Side-chain fit on the sheet of an SRPBCC protein

An exposed β-sheet poses a particular chemical problem: a binder must cover nonpolar side chains of very different sizes while accommodating the polar groups among them. Here the sheet belonged to an SRPBCC family protein from Arthrobacter, and the binder was a 64-residue miniprotein.

Target sequence: MPWFRSKRNGPSGVPSLFTVRNSRVVPAEPHAVWNLIRPAEKARLLNSDIVQTFSAPAQPEVGGAIECFLAVVDGEEQFSAIVVLEEIENRLAVVRNWGSHDPLSRQEYHLAPSGEGTELTLISFFSHGPDAPVSLEKHQAGHHAWNEEYLTAVERYFTGV

Starting binder: DMTLAEAAELLADNDDILFSASLDDDDNVLDVRFELPDTNLILRIRFTKEDGGTTADLRPERAD

All structures and binding effects were calculated, and only experiment could confirm them. Each step introduced mutations into the incumbent, the best binder so far, and was judged against it.

(1) The mutation L11H replaced a leucine in the binder's helix that lay against target Ile66, Val83 and Trp98 and hydrogen-bonded through its backbone to Arg96. Predicted binding went down sharply, and the starting design remained the incumbent. The variant could not be placed reliably on the target, so its contacts were unknown. A polar imidazole was probably a poor substitute for leucine among these nonpolar side chains.

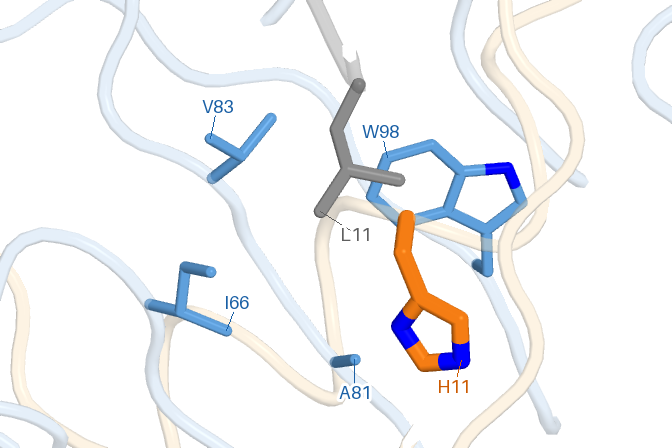
L11H, overlaid on the earlier design's pose near target Ile66, Val83 and Trp98, with the old side chain gray, the new one orange and target residues blue. Here and below, any dashes link polar atoms that lie close in one sampled model; some don't hold up in repeat predictions, and the text doesn't count them.

(2) L23A shortened a residue in the binder's first strand that rested on target Phe79. Modelled recognition of the target improved, and the variant became the incumbent. Alanine still touched Phe79, but the pose shifted. Binder Asp15 gained a salt bridge with target Arg96, Asp27 reached target Leu70, and Phe47 reached target Ile66, while a few other contacts lapsed. Removing bulk may have let the binder settle more favorably.

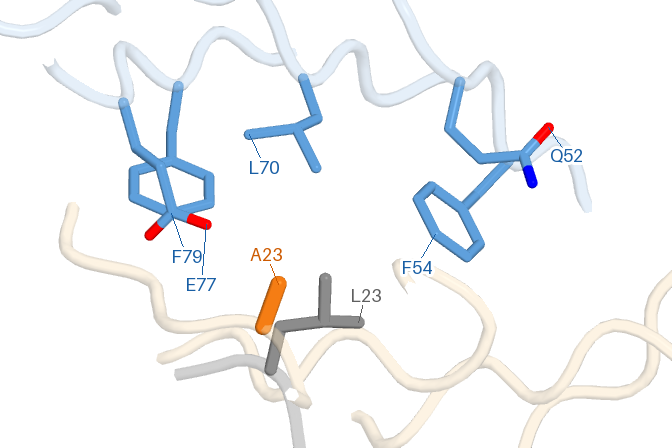
L23A beside target Phe79, with Gln52, Phe54, Leu70 and Glu77.

(3) D16S, F34W and F47I were made together. Binder Asp16, in a loop, had no lasting contact. In the binder's sheet, Phe34 met target Ile66, Ala81 and Trp98, and Phe47 met target Phe54, Ala56, Ile66 and Cys68. The variant greatly reduced computed binding and was discarded. Ser16 remained free, Trp34 lost Ala81, and Ile47 kept only Phe54 and Cys68. Binder Leu11 also left target Ile66 and Val83. Reshaping the aromatic core plausibly disturbed the packing, although no single mutation could be blamed.

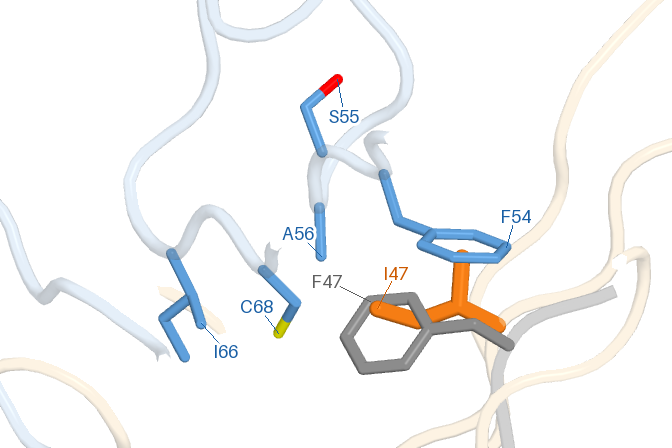
F47I among target Phe54, Ser55, Ala56, Ile66 and Cys68.

(4) A21M lengthened a first-strand residue of the binder that touched target Phe79. In predicted binding, the variant was severely impaired, and it was dropped. Methionine kept Phe79 and reached target Cys68, while binder Phe47 lost target Ile66 and binder Thr54 lost target Phe54. The longer chain may have crowded a closely fitted region, so that extra contact did not mean better packing.

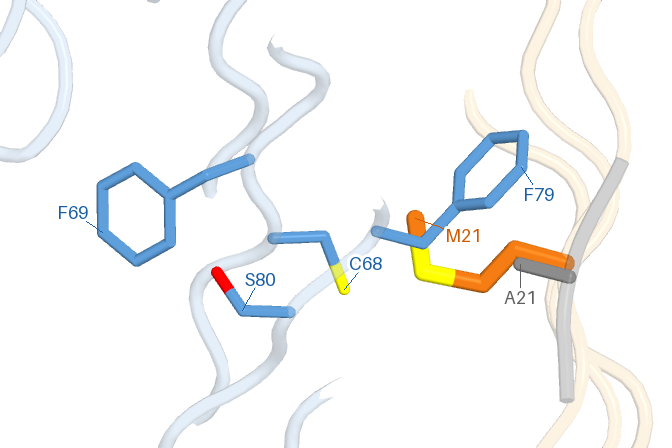
A21M near target Cys68, Phe69, Phe79 and Ser80.

(5) K49L removed a lysine in the binder's third strand that lay along target Gln52 and Phe54 and hydrogen-bonded to the backbone of Thr53. Calculated binding stayed essentially put, so the incumbent stood. Leucine retained only the Gln52 contact, suggesting that the lysine's charge and hydrogen bond contributed little overall. Such bonds often do little more than replace those made with water.

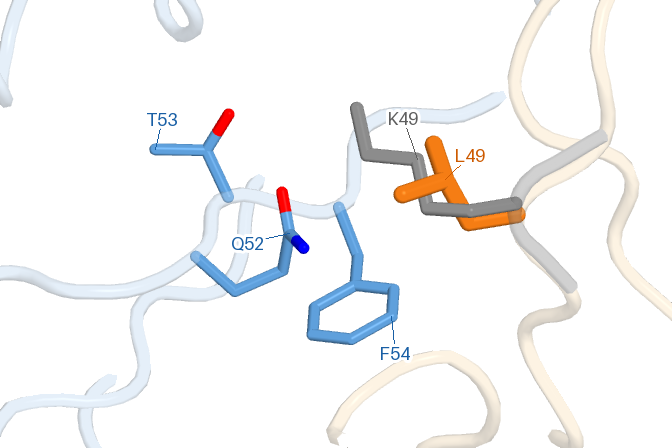
K49L beside target Gln52, Thr53 and Phe54.

(6) L11V, F19L and N28Y were combined. Binder Leu11 covered target Ile66, Val83 and Trp98; Phe19, in the first strand, spanned target Phe79, Ser80, Ala81, Trp98 and Gly99; and the loop residue Asn28 grazed target Gln52 and Phe54. Predicted recognition deteriorated markedly, and none was kept. Val11 and Leu19 each packed against Trp98 alone, and Tyr28 remained marginal. Shrinking both hydrophobic residues probably left the surface poorly covered, though their effects could not be separated.

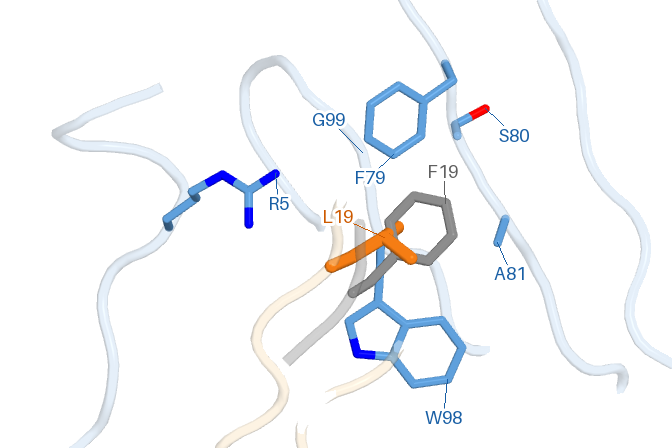
F19L near target Phe79, Ser80, Ala81, Trp98 and Gly99.

(7) L30S put a small polar residue into the binder's second strand, where leucine contacted target Phe54, Cys68 and Phe79. The change reduced modelled binding substantially and was rejected. Serine stayed near both rings but lost Cys68, and binder Asp27 withdrew from target Gln52 and Leu70. A hydroxyl was presumably unable to replace leucine's hydrocarbon bulk between the aromatic groups.

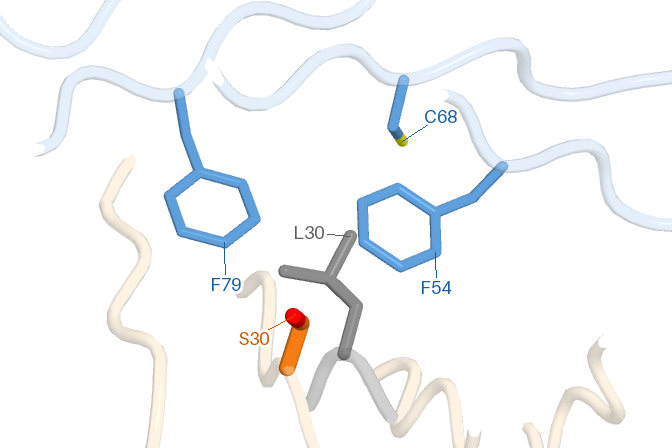
L30S among target Phe54, Cys68 and Phe79.

(8) L11H was tried again, now in the Ala23 background, where binder Leu11 still sat on target Ile66, Val83 and Trp98. Binding was computed to be badly impaired, and leucine was retained. Once more, no dependable pose emerged. The shifted binder apparently tolerated a polar ring here no better than the original had.

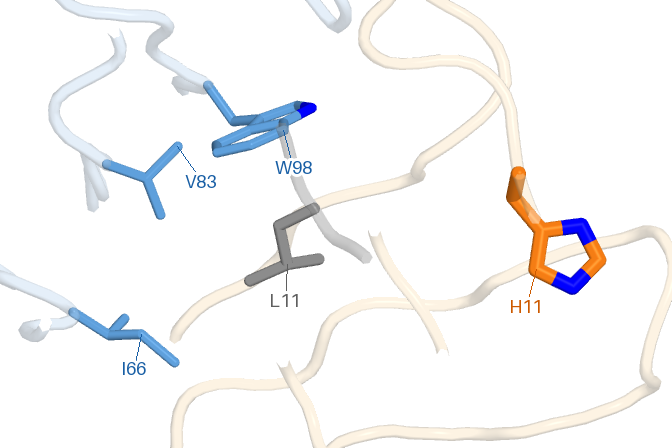
L11H, overlaid on the earlier design's pose beside target Ile66, Val83 and Trp98.

(9) A8I, D16N and S22V came as a set. Ala8, in the binder's helix, brushed target Gly63, Ala65, Ile66 and Val83; binder Asp16 had no stable partner; and binder Ser22 skimmed target Phe79. Predicted binding stayed about level, and the set was not adopted. Ile8 settled onto target Gly64, Ala65, Ile66 and Val83, while Asn16 and Val22 added nothing. Binder Leu11 lost target Trp98, however, and Phe19 lost target Gly99, so gains and losses may have cancelled.

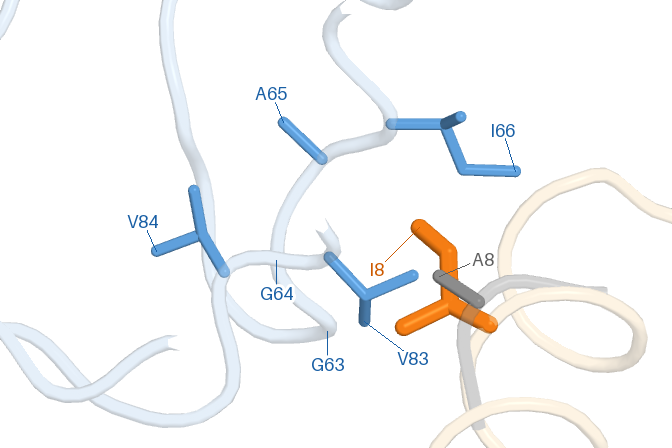
A8I near target Gly63, Gly64, Ala65, Ile66, Val83 and Val84.

(10) I45A truncated a third-strand residue of the binder that only lightly touched target Ile66. Computed recognition deteriorated, and isoleucine stayed. Alanine made no persistent target contact. So faint a lost contact hardly explained the result; isoleucine, which favors β-strands, may also have supported the binder's own sheet.

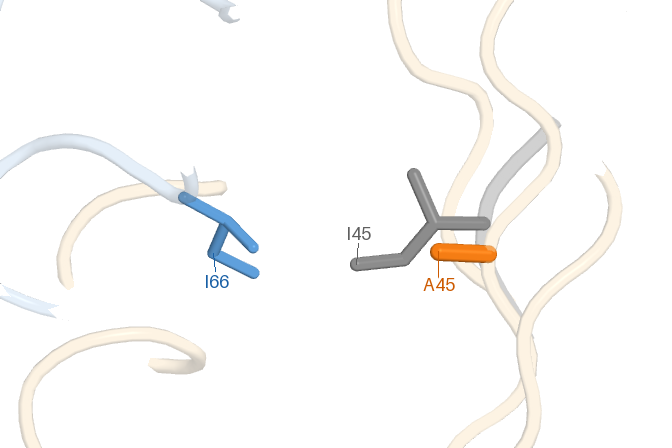
I45A opposite target Ile66.

(11) K49H returned to the binder lysine that touched target Gln52 and Phe54 and bonded to the Thr53 backbone. The mutation did essentially nothing to predicted binding and was not carried forward. Histidine reproduced these interactions, including the hydrogen bond. Together with the leucine result, this suggested a fairly permissive position.

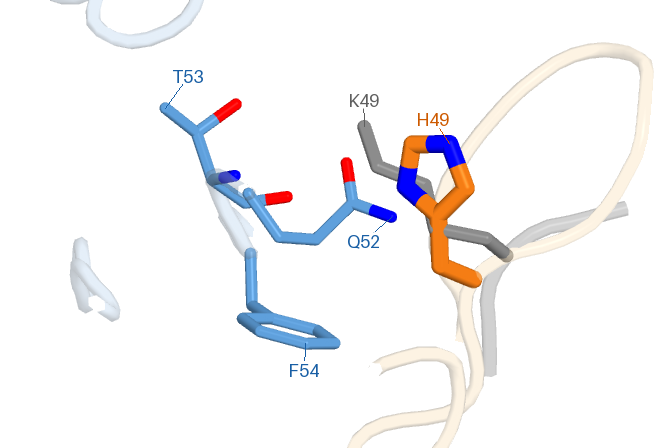
K49H alongside target Gln52, Thr53 and Phe54.

(12) T54L altered a threonine in the binder's fourth strand that rested against target Phe54. In modelled binding, the variant was practically unchanged, and the incumbent was kept. Leucine extended to target Ser55 and Ala58, and some packing was gained elsewhere, but binder Phe47 lost target Ile66. The added surface may have been too peripheral to matter.

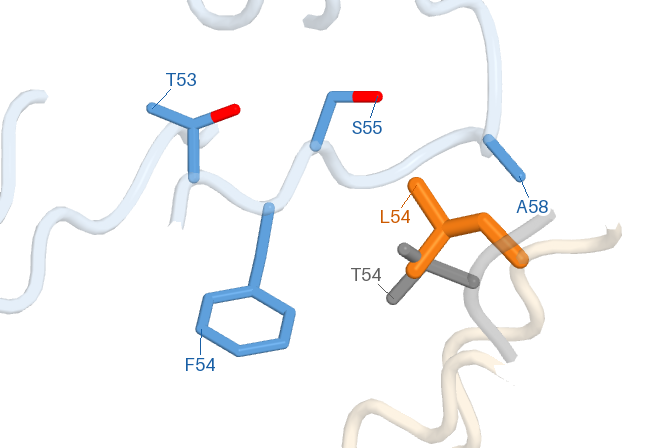
T54L near target Thr53, Phe54, Ser55 and Ala58.

(13) L11W placed a large aromatic group where the binder's helical leucine met target Ile66, Val83 and Trp98. Predicted binding fell steeply, and the variant was set aside. Tryptophan touched the same residues and further contacts appeared elsewhere, so the contacts did not account for the decline. Taken with the histidine and valine variants, the result suggested that this site required leucine's size and shape as well as its hydrophobicity.

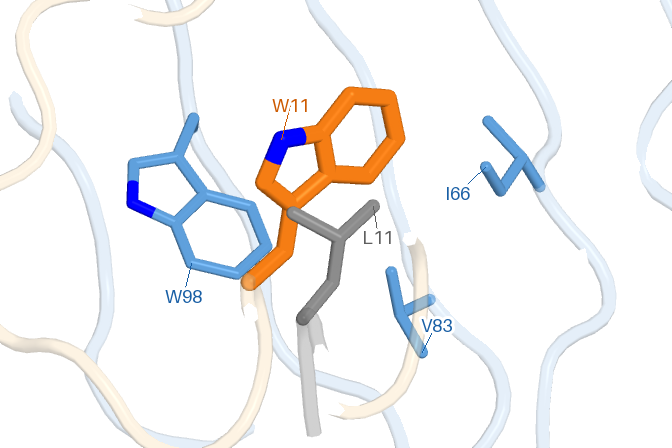
L11W against target Ile66, Val83 and Trp98.

(14) D15E lengthened the binder loop residue that formed a salt bridge with target Arg96. Calculated recognition continued virtually unaltered, so aspartate remained. Glutamate formed the same bridge, probably because the loop and the flexible arginine could absorb an extra methylene.

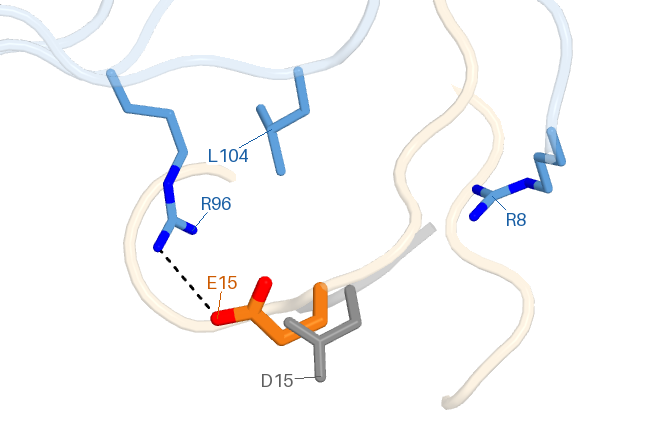
D15E near target Arg96, with Arg8 and Leu104.

(15) A8I, D27Y and L58F were introduced together. Binder Ala8 skimmed the target around Ile66 and Val83, and Leu58, in the fourth strand, had no steady contact. The binder's loop residue Asp27 touched target Leu70, bonded through its backbone to Gln52, and lay near the like-charged Glu77. The variant improved predicted binding and became the incumbent. Tyr27 packed against target Val51, Gln52, Leu70 and Val72, kept the backbone bond, and hydrogen-bonded to Glu77. Ile8 covered target Gly64, Ala65, Ile66 and Val83, and Phe58 grazed target Ala56 and Ile66, while the binder's Asp15 salt bridge disappeared. Exchanging repulsion for a hydrogen bond and nonpolar contact was a plausible cause, especially as the earlier set containing A8I had been neutral, but D27Y was never tested alone.

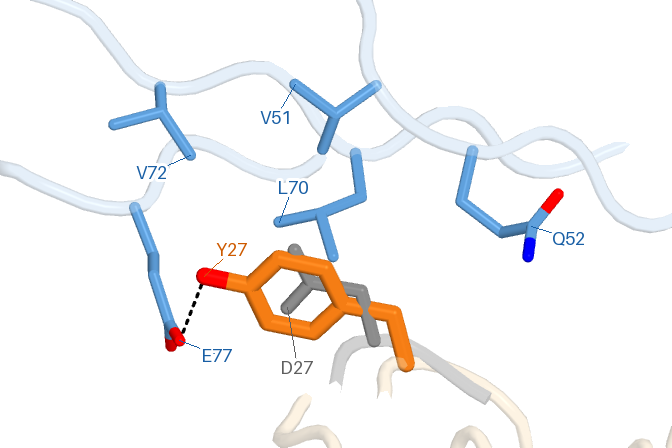
D27Y among target Val51, Gln52, Leu70, Val72 and Glu77.

(16) F19Y, K49E and F58W were applied jointly. Binder Phe19 spanned the target patch from Phe79 to Trp98 and Gly99, Lys49 engaged target Gln52, Thr53 and Phe54, and Phe58 brushed target Ala56 and Ile66. Expected binding was heavily impaired, and all were rejected. Tyr19 kept its partners, but Glu49 lost the hydrogen bond and most packing, and Trp58 had no lasting contact. Binder Tyr27 also stopped packing on target Gln52, and Phe34 left target Ala81. A buried hydroxyl, the charge reversal or the bulkier ring could each have contributed.

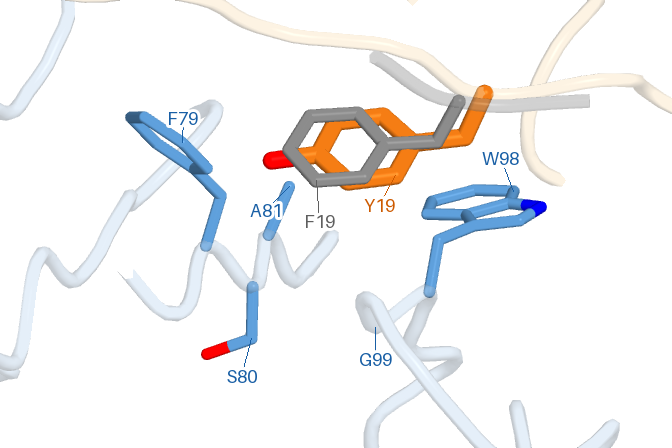
F19Y near target Phe79, Ser80, Ala81, Trp98 and Gly99.

The best design overall came from step 15 and carried A8I, L23A, D27Y and L58F. It was predicted to bind better than the starting design, through a confidently modelled interface.

Final binder: DMTLAEAIELLADNDDILFSASADDDYNVLDVRFELPDTNLILRIRFTKEDGGTTADFRPERAD

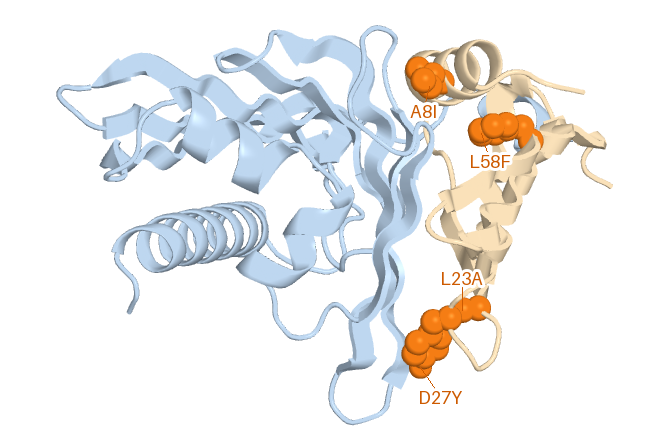
The final complex, with the target pale blue, the binder pale orange and the side chains differing from the start as orange spheres.

The predictions favored closely fitted hydrophobic coverage of this sheet. The clearest requirements were leucine at binder position 11, over target Ile66, Val83 and Trp98, and a nonpolar residue such as leucine at 30, over target Phe54, Cys68 and Phe79. Alanine was preferred at binder positions 21 and 23, facing target Phe79, and isoleucine over alanine at 45. Phenylalanines at binder positions 19, 34 and 47 carried much of the remaining packing, although they were changed only in combinations. Evidence was likewise shared for binder Ile8, near target Ile66, and Tyr27, whose ring and hydroxyl suited the mixed patch around target Leu70 and Glu77. Binder positions 15, 49 and 54 tolerated the single substitutions tried. The models argued against polar groups at 11 or 30, excess bulk at 11, 21 or 23 and, more tentatively, an acidic side chain beside target Glu77.